Substitutions in a minibinder against a Sphingomonas response regulator

Our target was a response regulator from Sphingomonas, with this sequence: MTSSRPAALIVDDQPFIGMVASDILTESGFQTYHAYDARDAAAVLDEHPEIEVVVTEAQLPGDVNGLELCRQVSQLRPDVQLVLTSSDHDLQFTDVPEGARVLHKPYASGELKDVVGASDELEQV

The minibinder started out as: SNSTYVDKFAQDVIKLMYPKIKDLKSEEEVYNAFYEYLKEVAPDILVDEDLKRAARILAKRYLQQ

Folding the sequences together gives this model.
Amino acid sequence: MTSSRPAALIVDDQPFIGMVASDILTESGFQTYHAYDARDAAAVLDEHPEIEVVVTEAQLPGDVNGLELCRQVSQLRPDVQLVLTSSDHDLQFTDVPEGARVLHKPYASGELKDVVGASDELEQV
Amino acid sequence: SNSTYVDKFAQDVIKLMYPKIKDLKSEEEVYNAFYEYLKEVAPDILVDEDLKRAARILAKRYLQQ
Repeated sequence: MTSSRPAALIVDDQPFIGMVASDILTESGFQTYHAYDARDAAAVLDEHPEIEVVVTEAQLPGDVNGLELCRQVSQLRPDVQLVLTSSDHDLQFTDVPEGARVLHKPYASGELKDVVGASDELEQV
Repeated sequence: SNSTYVDKFAQDVIKLMYPKIKDLKSEEEVYNAFYEYLKEVAPDILVDEDLKRAARILAKRYLQQ
């Protein structure tokens, strides 16, 4: 069963970030899901077609990092908006899929909201 | 059940803090206790606005039972 609300998936092994990002995206009108790593994220994406946004940390535990997760999602679910977050100022984004957005940590709540594009078009609510 | 690991984290923080917060009388006092804790453990992860947000989330969760 698909919810009428759009959904976002937050992929980050740090629960502080998961907790804060979830609250921010809920304010933007999303229901939220969480995954600890890319394998958990893939399972959640498979279960929840209502997910329209993935916000993922670039460095994740396990064999698949956030950059590779973004590549996989862009191929399997090209309709999903990708947001890649990273604390690495020297990270080269040569492998970032076209259309993906990048946020450098630490980011303000307004930066996340602006990237997912919810505020200006949803004023009528 | 879409926030399980985050929910467990929040429960663990509340449990850890319980000796310090169990006798506090107001939401503001509980919030301040969580905020001070988060400033010590996560200063490089979140900007201060988001530390305050996390403290409000934890305080609300604790007070709602």

All the structures and binding outcomes that follow were predicted by a computer model, and none was measured.

We began with A42Q/L58A, which came out behind the starting design in the prediction. The binder's Ala42, in a loop, had rested against the target's Phe16, and its Leu58, in helix 3, against the target's Met19. The variant could not be placed with confidence. A larger, polar side chain at one hydrophobic contact and a shortened one at the other may both have cost something. The starting design remained the template, meaning the best design so far, on which the next step was built and against which it was judged.

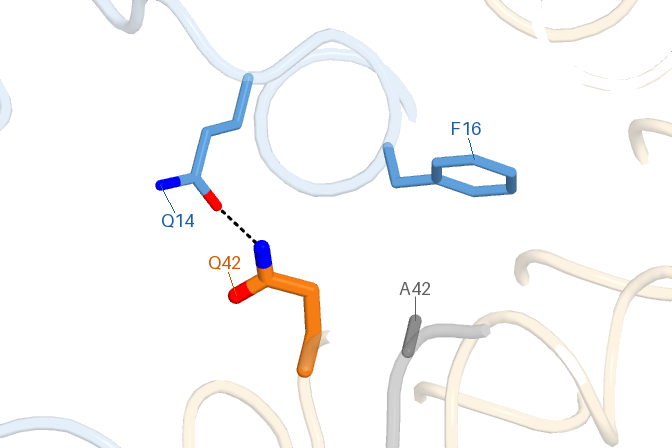
A42Q is shown near target Gln14 and Phe16, with the old side chain in gray, the new one in orange and the target's residues in blue. Dashes in these pictures mark polar contacts in a single prediction; only those that persist from model to model count as bonds in the text.

The second step, S3M, was predicted to be helpful. Ser3, in a loop near the binder's N terminus, had only grazed the target's His34, and the methionine found no lasting contact at all. Elsewhere, binder Pro43 and Ala54 came up against target Phe16, but the contacts offered no clear reason for the gain. Met3 went into the template.

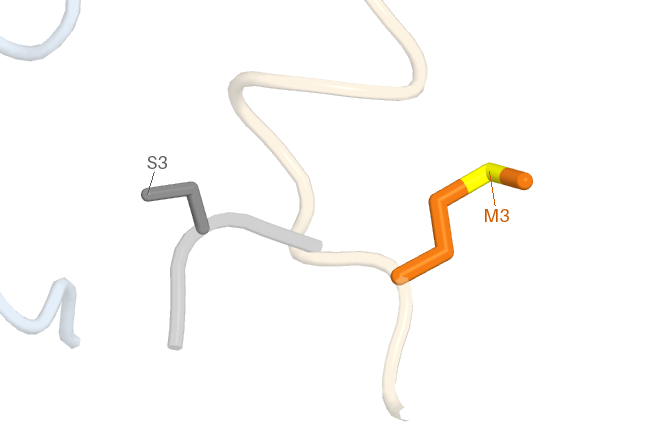
S3M is shown with the old binder laid onto the new pose and no target residue near enough to draw.

With T4W/R53L, predicted affinity fell sharply. The binder's loop residue Thr4 had touched target His34. Its Arg53, in helix 3, had lain along the target's Val20, Asp23 and Ile24, forming salt bridges with Asp23 and Glu27. No reliable pose emerged afterward. Leucine cannot pair with those acids, which was a likely cause, although the bulky tryptophan may have contributed. Neither substitution was kept.

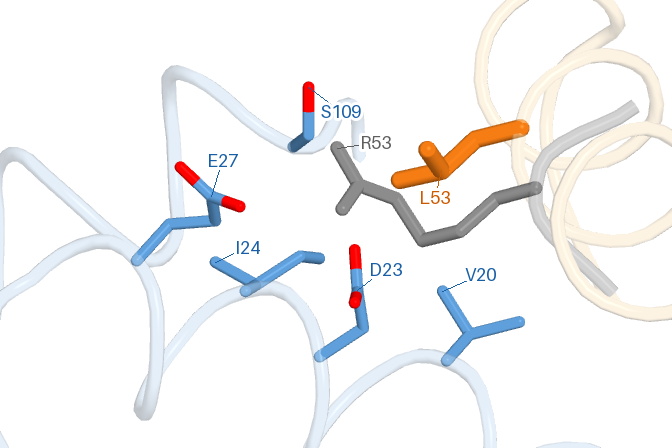
R53L is shown with target Val20, Asp23, Ile24, Glu27 and Ser109.

Next came Y5A/A10P/I45V/D50E, which scored far below the template and was discarded. In helix 1 of the binder, Tyr5 had hydrogen bonded to the backbone of target Asp12 and Ala35 while nestling against Pro15, His34 and Tyr36. The variant took a different pose, with its Ala5 beside target Tyr33 and Val44 and its Pro10 on target Met19. Binder Val45 made a backbone hydrogen bond with target Tyr107, and Glu50 left target Val20 for Ala108 and Ser109. Losing the tyrosine, or putting proline into a helix, could plausibly have driven the rearrangement.

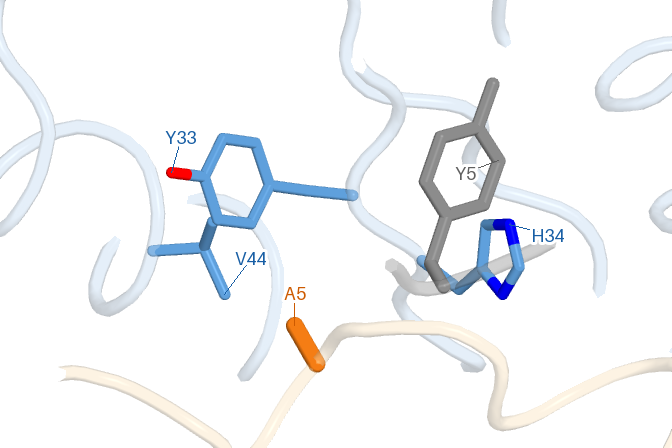
Y5A is shown with target Tyr33, His34 and Val44, the old binder laid onto the new pose.

The fifth step, V47I/D50N, came out far ahead in the prediction. In the binder's loop, Val47 had touched target Pro106, and the longer isoleucine reached Ala108 as well. In helix 3, Asn50 kept the aspartate's contact with target Val20 and added a hydrogen bond to the backbone of target Tyr107. An amide can donate a hydrogen bond where a carboxylate cannot, so asparagine probably suited this exposed backbone better. The credit could not be divided between the substitutions, and both joined the template.

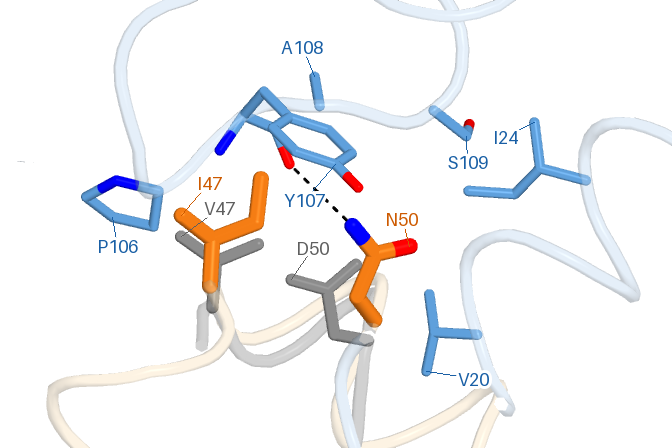
D50N and V47I are shown with target residues including Val20, Pro106, Tyr107 and Ala108.

Y5G/F9N/L46F/L58Q was computed to be strongly unfavorable. The pose shifted: binder Gly5 lacked the tyrosine's bond to target Asp12, Asn9 lacked the phenylalanine's contact with target Phe16, and Val6 came away from target Gly18 and Met19. Binder Phe46 spread over the target's Ile17, Val20, Ile24 and Tyr107, and Gln58 stayed on Met19. The added loop packing apparently could not make up for the changes along helix 1, and the template stood.

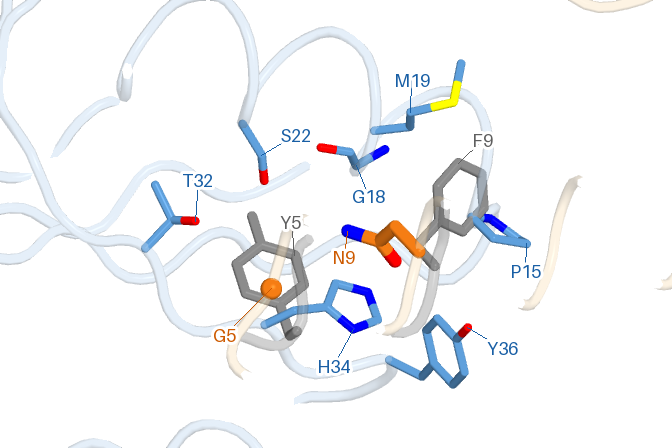
Y5G and F9N are shown with target residues including Pro15, Met19, Thr32 and His34, the old binder laid onto the new pose.

L58I, on its own, scored below the template and was dropped. Either side chain at this helix 3 position touched target Met19. Around it, some contacts were gained, while binder Thr4 lost target His34. Isoleucine branches closer to the backbone and may have fitted the helix less comfortably, but the contacts did not settle the matter.

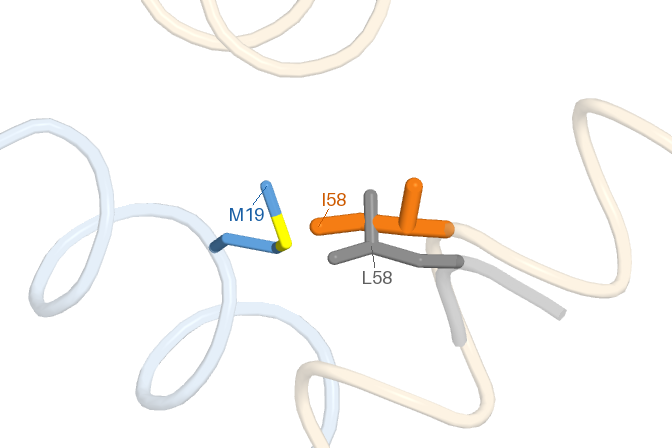
L58I is shown beside target Met19.

The eighth step, N32D/I57V, was predicted to be harmless, about level with the template. Binder position 32, in helix 2, had no steady contact with the target in either form. In helix 3, Val57 met target Met19 and Asp23 just as isoleucine had, suggesting that the extra methyl group was dispensable. With nothing gained, the pair was not carried forward.

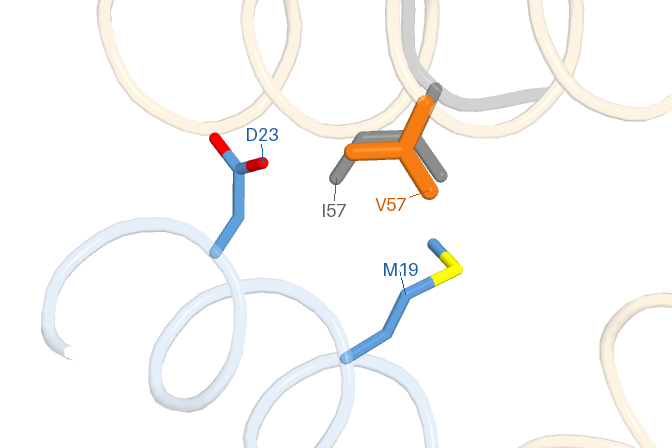
I57V is shown with target Met19 and Asp23.

Predicted affinity fell a long way with V6F/A10Q/I45F/L46I, and the template stayed as it was. The binder's Val6 had fitted against target Gly18, Met19 and His34, whereas phenylalanine only brushed His34. A glycine lets a neighboring helix approach closely, and perhaps that left no room for a ring. Meanwhile binder Gln10 leaned on target Met19, Phe45 added target Lys105 to its contact with Ile17, and Ile46 moved from target Val20 to Ile17. Any of these could have shared the blame.

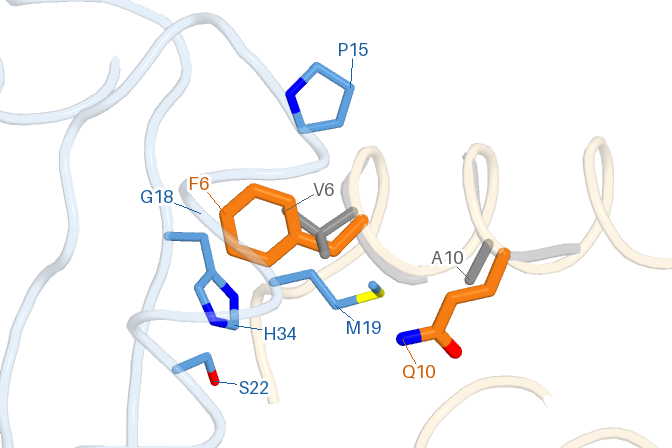
V6F and A10Q are shown with target Pro15, Gly18, Met19, Ser22 and His34.

F9V/E49F came out far behind in the prediction and was set aside. Glu49, in the binder's helix 3, had touched target Ala108 and hydrogen bonded to both the backbone and side chain of Ser109. Phenylalanine, with no polar group to offer, made no steady contact. Binder Val9 still met target Pro15 and Phe16 and added Met19, but Tyr5 slid off target Asp12 toward Gly18 and Met19. Disturbance at either site could have explained the result.

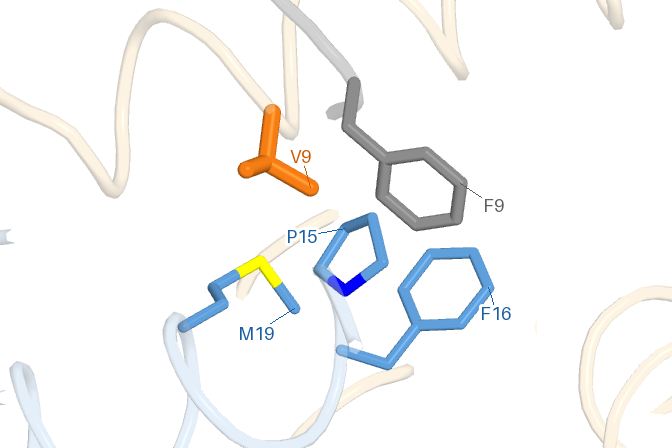
F9V is shown with target Pro15, Phe16 and Met19.

The eleventh step, F9L/E49Q/N50I/R53H, was predicted to be very harmful, and none of it was kept. There was no trustworthy pose, so only the old contacts could guide us. Isoleucine could not reproduce binder Asn50's hydrogen bond to target Tyr107, and a short, mostly neutral histidine was unlikely to bridge to target Asp23 and Glu27. The binder also gave up a ring beside target Phe16 and a charge beside Ser109.

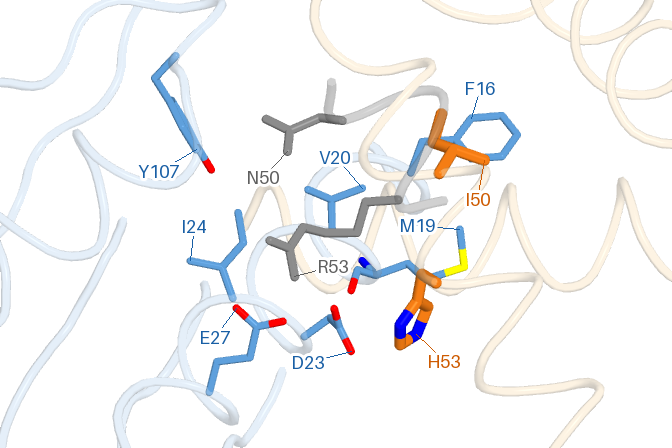
R53H and N50I are shown with target residues including Val20, Asp23, Glu27 and Tyr107, the variant laid onto the earlier design's pose.

With F9H/A33V/L51Q/I57V, predicted affinity rose. The binder's His9 kept a flat ring against target Pro15 and Phe16, and Val57 stayed on target Met19 and Asp23. Binder positions 33 and 51, in helices 2 and 3, had no steady target contact before or after. Elsewhere in the binder, Tyr5 picked up target Asp13, Leu46 reached target Ile17, and Val13 met target Phe16 as Ala42 left it. A subtle reseating may have helped, but no single substitution could be credited. All four entered the template.

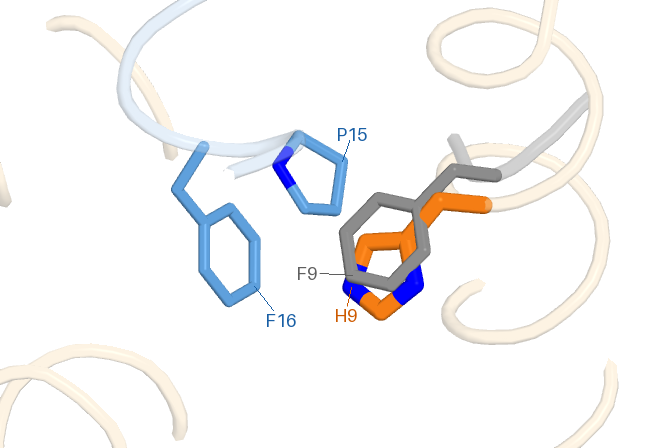
F9H is shown with target Pro15 and Phe16.

Y5H/L38Y/L46F/E49K scored far below this new template and was rejected. Binder His5 preserved the hydrogen bond to target Asp12, Tyr38 touched target Met19 as well as Phe16, and Phe46 traded target Val20 for Phe16. However, the binder's His9, Val13 and Val41 all lost hold of that phenylalanine, and Lys49 made none of the glutamate's bonds to target Ser109. Crowding by the new rings and the charge reversal were both plausible causes.

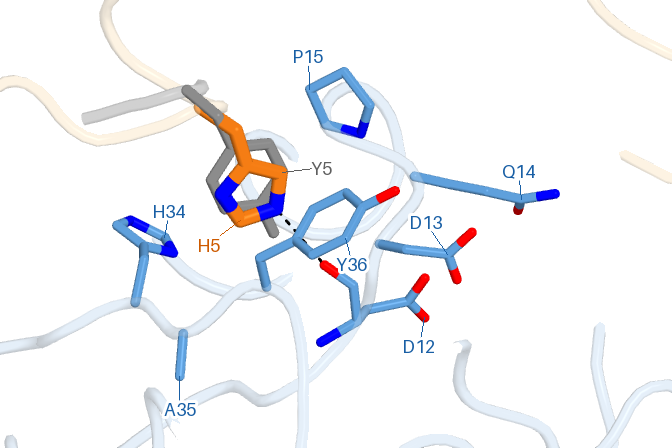
Y5H is shown with target residues including Asp12, Asp13, Pro15, Ala35 and Tyr36.

Then came A10R/V41L/E49D/N50Q, computed to be highly unfavorable. Binder Ala10 had only skimmed target Met19, and Val41 had sat on target Phe16, and both became larger. Glu49 was shortened and Asn50 lengthened, each keeping its functional group. The pose was too uncertain to read, but hydrogen bonds depend on reach, so those to target Ser109 and Tyr107 may have been compromised. The template was unchanged.

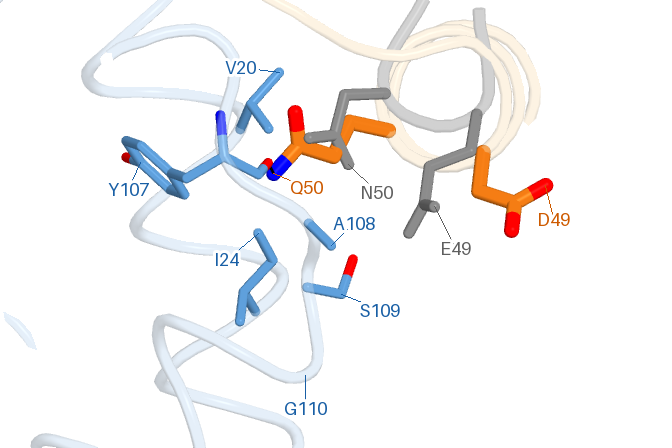
N50Q and E49D are shown with target residues including Val20, Tyr107, Ala108 and Ser109.

The fifteenth step, V41I, came out behind in the prediction. In the binder's helix 2, isoleucine lay against target Phe16 just as valine had, so the contacts did not explain the loss. Possibly the space around that ring was already filled. Valine stayed.

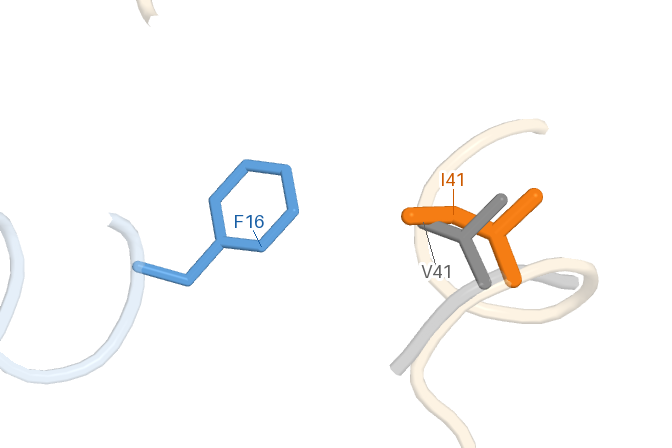
V41I is shown beside target Phe16.

A10P alone was predicted to be very harmful. Where the binder's alanine had scarcely reached target Met19, proline pressed on Pro15, Phe16 and Met19. Yet binder Tyr5 lost its hydrogen bond to target Asp12 and its packing with Pro15 and Tyr36. Proline lacks the backbone NH that a helix relies on, so it probably distorted helix 1 and dislodged the tyrosine. The template kept its alanine.

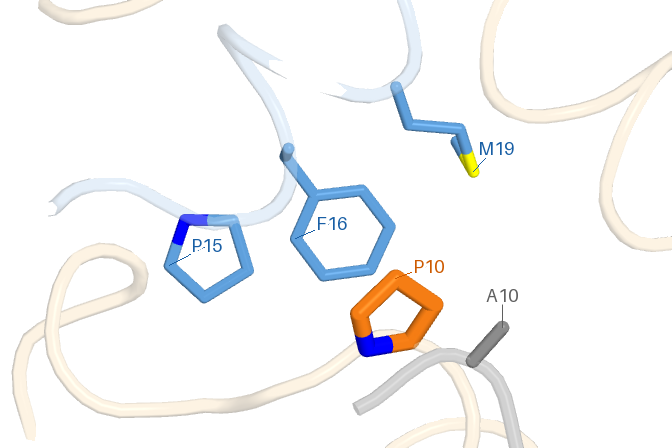
A10P is shown with target Pro15, Phe16 and Met19.

I47P scored below the template and was not adopted. In the binder's loop, proline held on to target Pro106 but no longer reached Ala108. Valine had lacked the same contact, which suggested that isoleucine's reach was useful, although proline may also have constrained the loop.

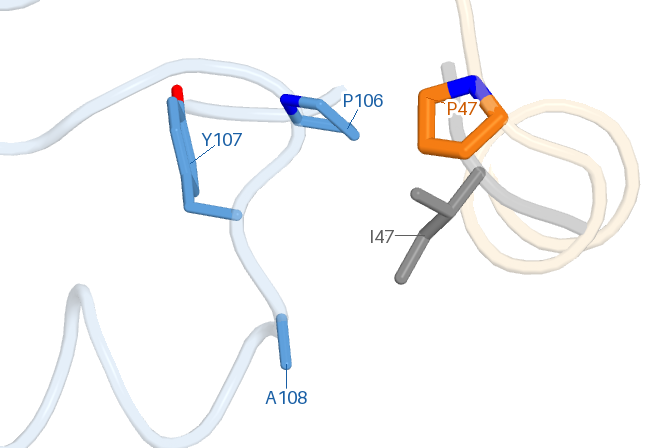
I47P is shown with target Pro106, Tyr107 and Ala108.

The best design overall was therefore the one from the twelfth step, carrying S3M/F9H/A33V/V47I/D50N/L51Q/I57V. It came out far ahead of the start in the prediction, with a confidently modelled interface. Its sequence was: SNMTYVDKHAQDVIKLMYPKIKDLKSEEEVYNVFYEYLKEVAPDILIDENQKRAARVLAKRYLQQ

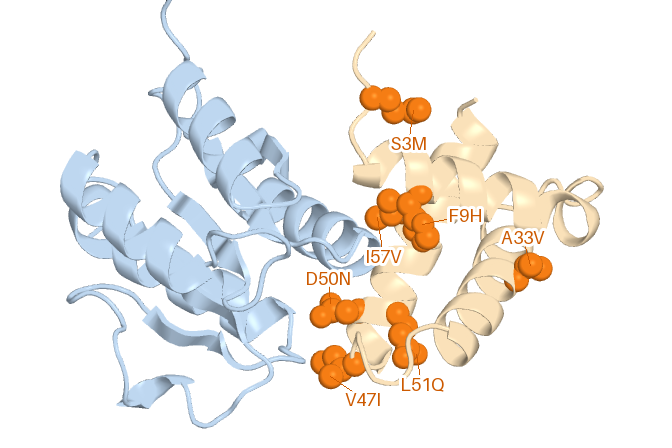
The whole final complex is shown with the target in pale blue, the binder in pale orange and the side chains that differ from the start as orange spheres.

So what did this target want from a binder? The predictions favored a close, largely hydrophobic fit along the target helix running from Pro15 through Val20. The binder's His9, Val13, Leu38 and Val41 surrounded target Phe16, its Val6, Val57 and Leu58 covered target Met19, and its Ile45 and Leu46 lay on target Ile17. Moderate aliphatic side chains suited most of these positions, with a flat ring, histidine or phenylalanine, at position 9.

Around that core, the predictions favored well-placed polar groups on the binder: tyrosine at 5 for the backbone of target Asp12, glutamate at 49 for target Ser109, asparagine at 50 for the backbone of target Tyr107, and arginine at 53 for target Asp23 and Glu27. Nearby, isoleucine at 47 spanned target Pro106 and Ala108.

Every variant that replaced binder Tyr5, Glu49 or Arg53, or put a large ring at 6, 38, 45 or 46, fell far behind in the prediction, though always in company with other substitutions. The clearest things to avoid were those computed to be unfavorable on their own: proline at binder position 10 above all, proline at 47, and even a seemingly conservative isoleucine in place of Val41 or Leu58.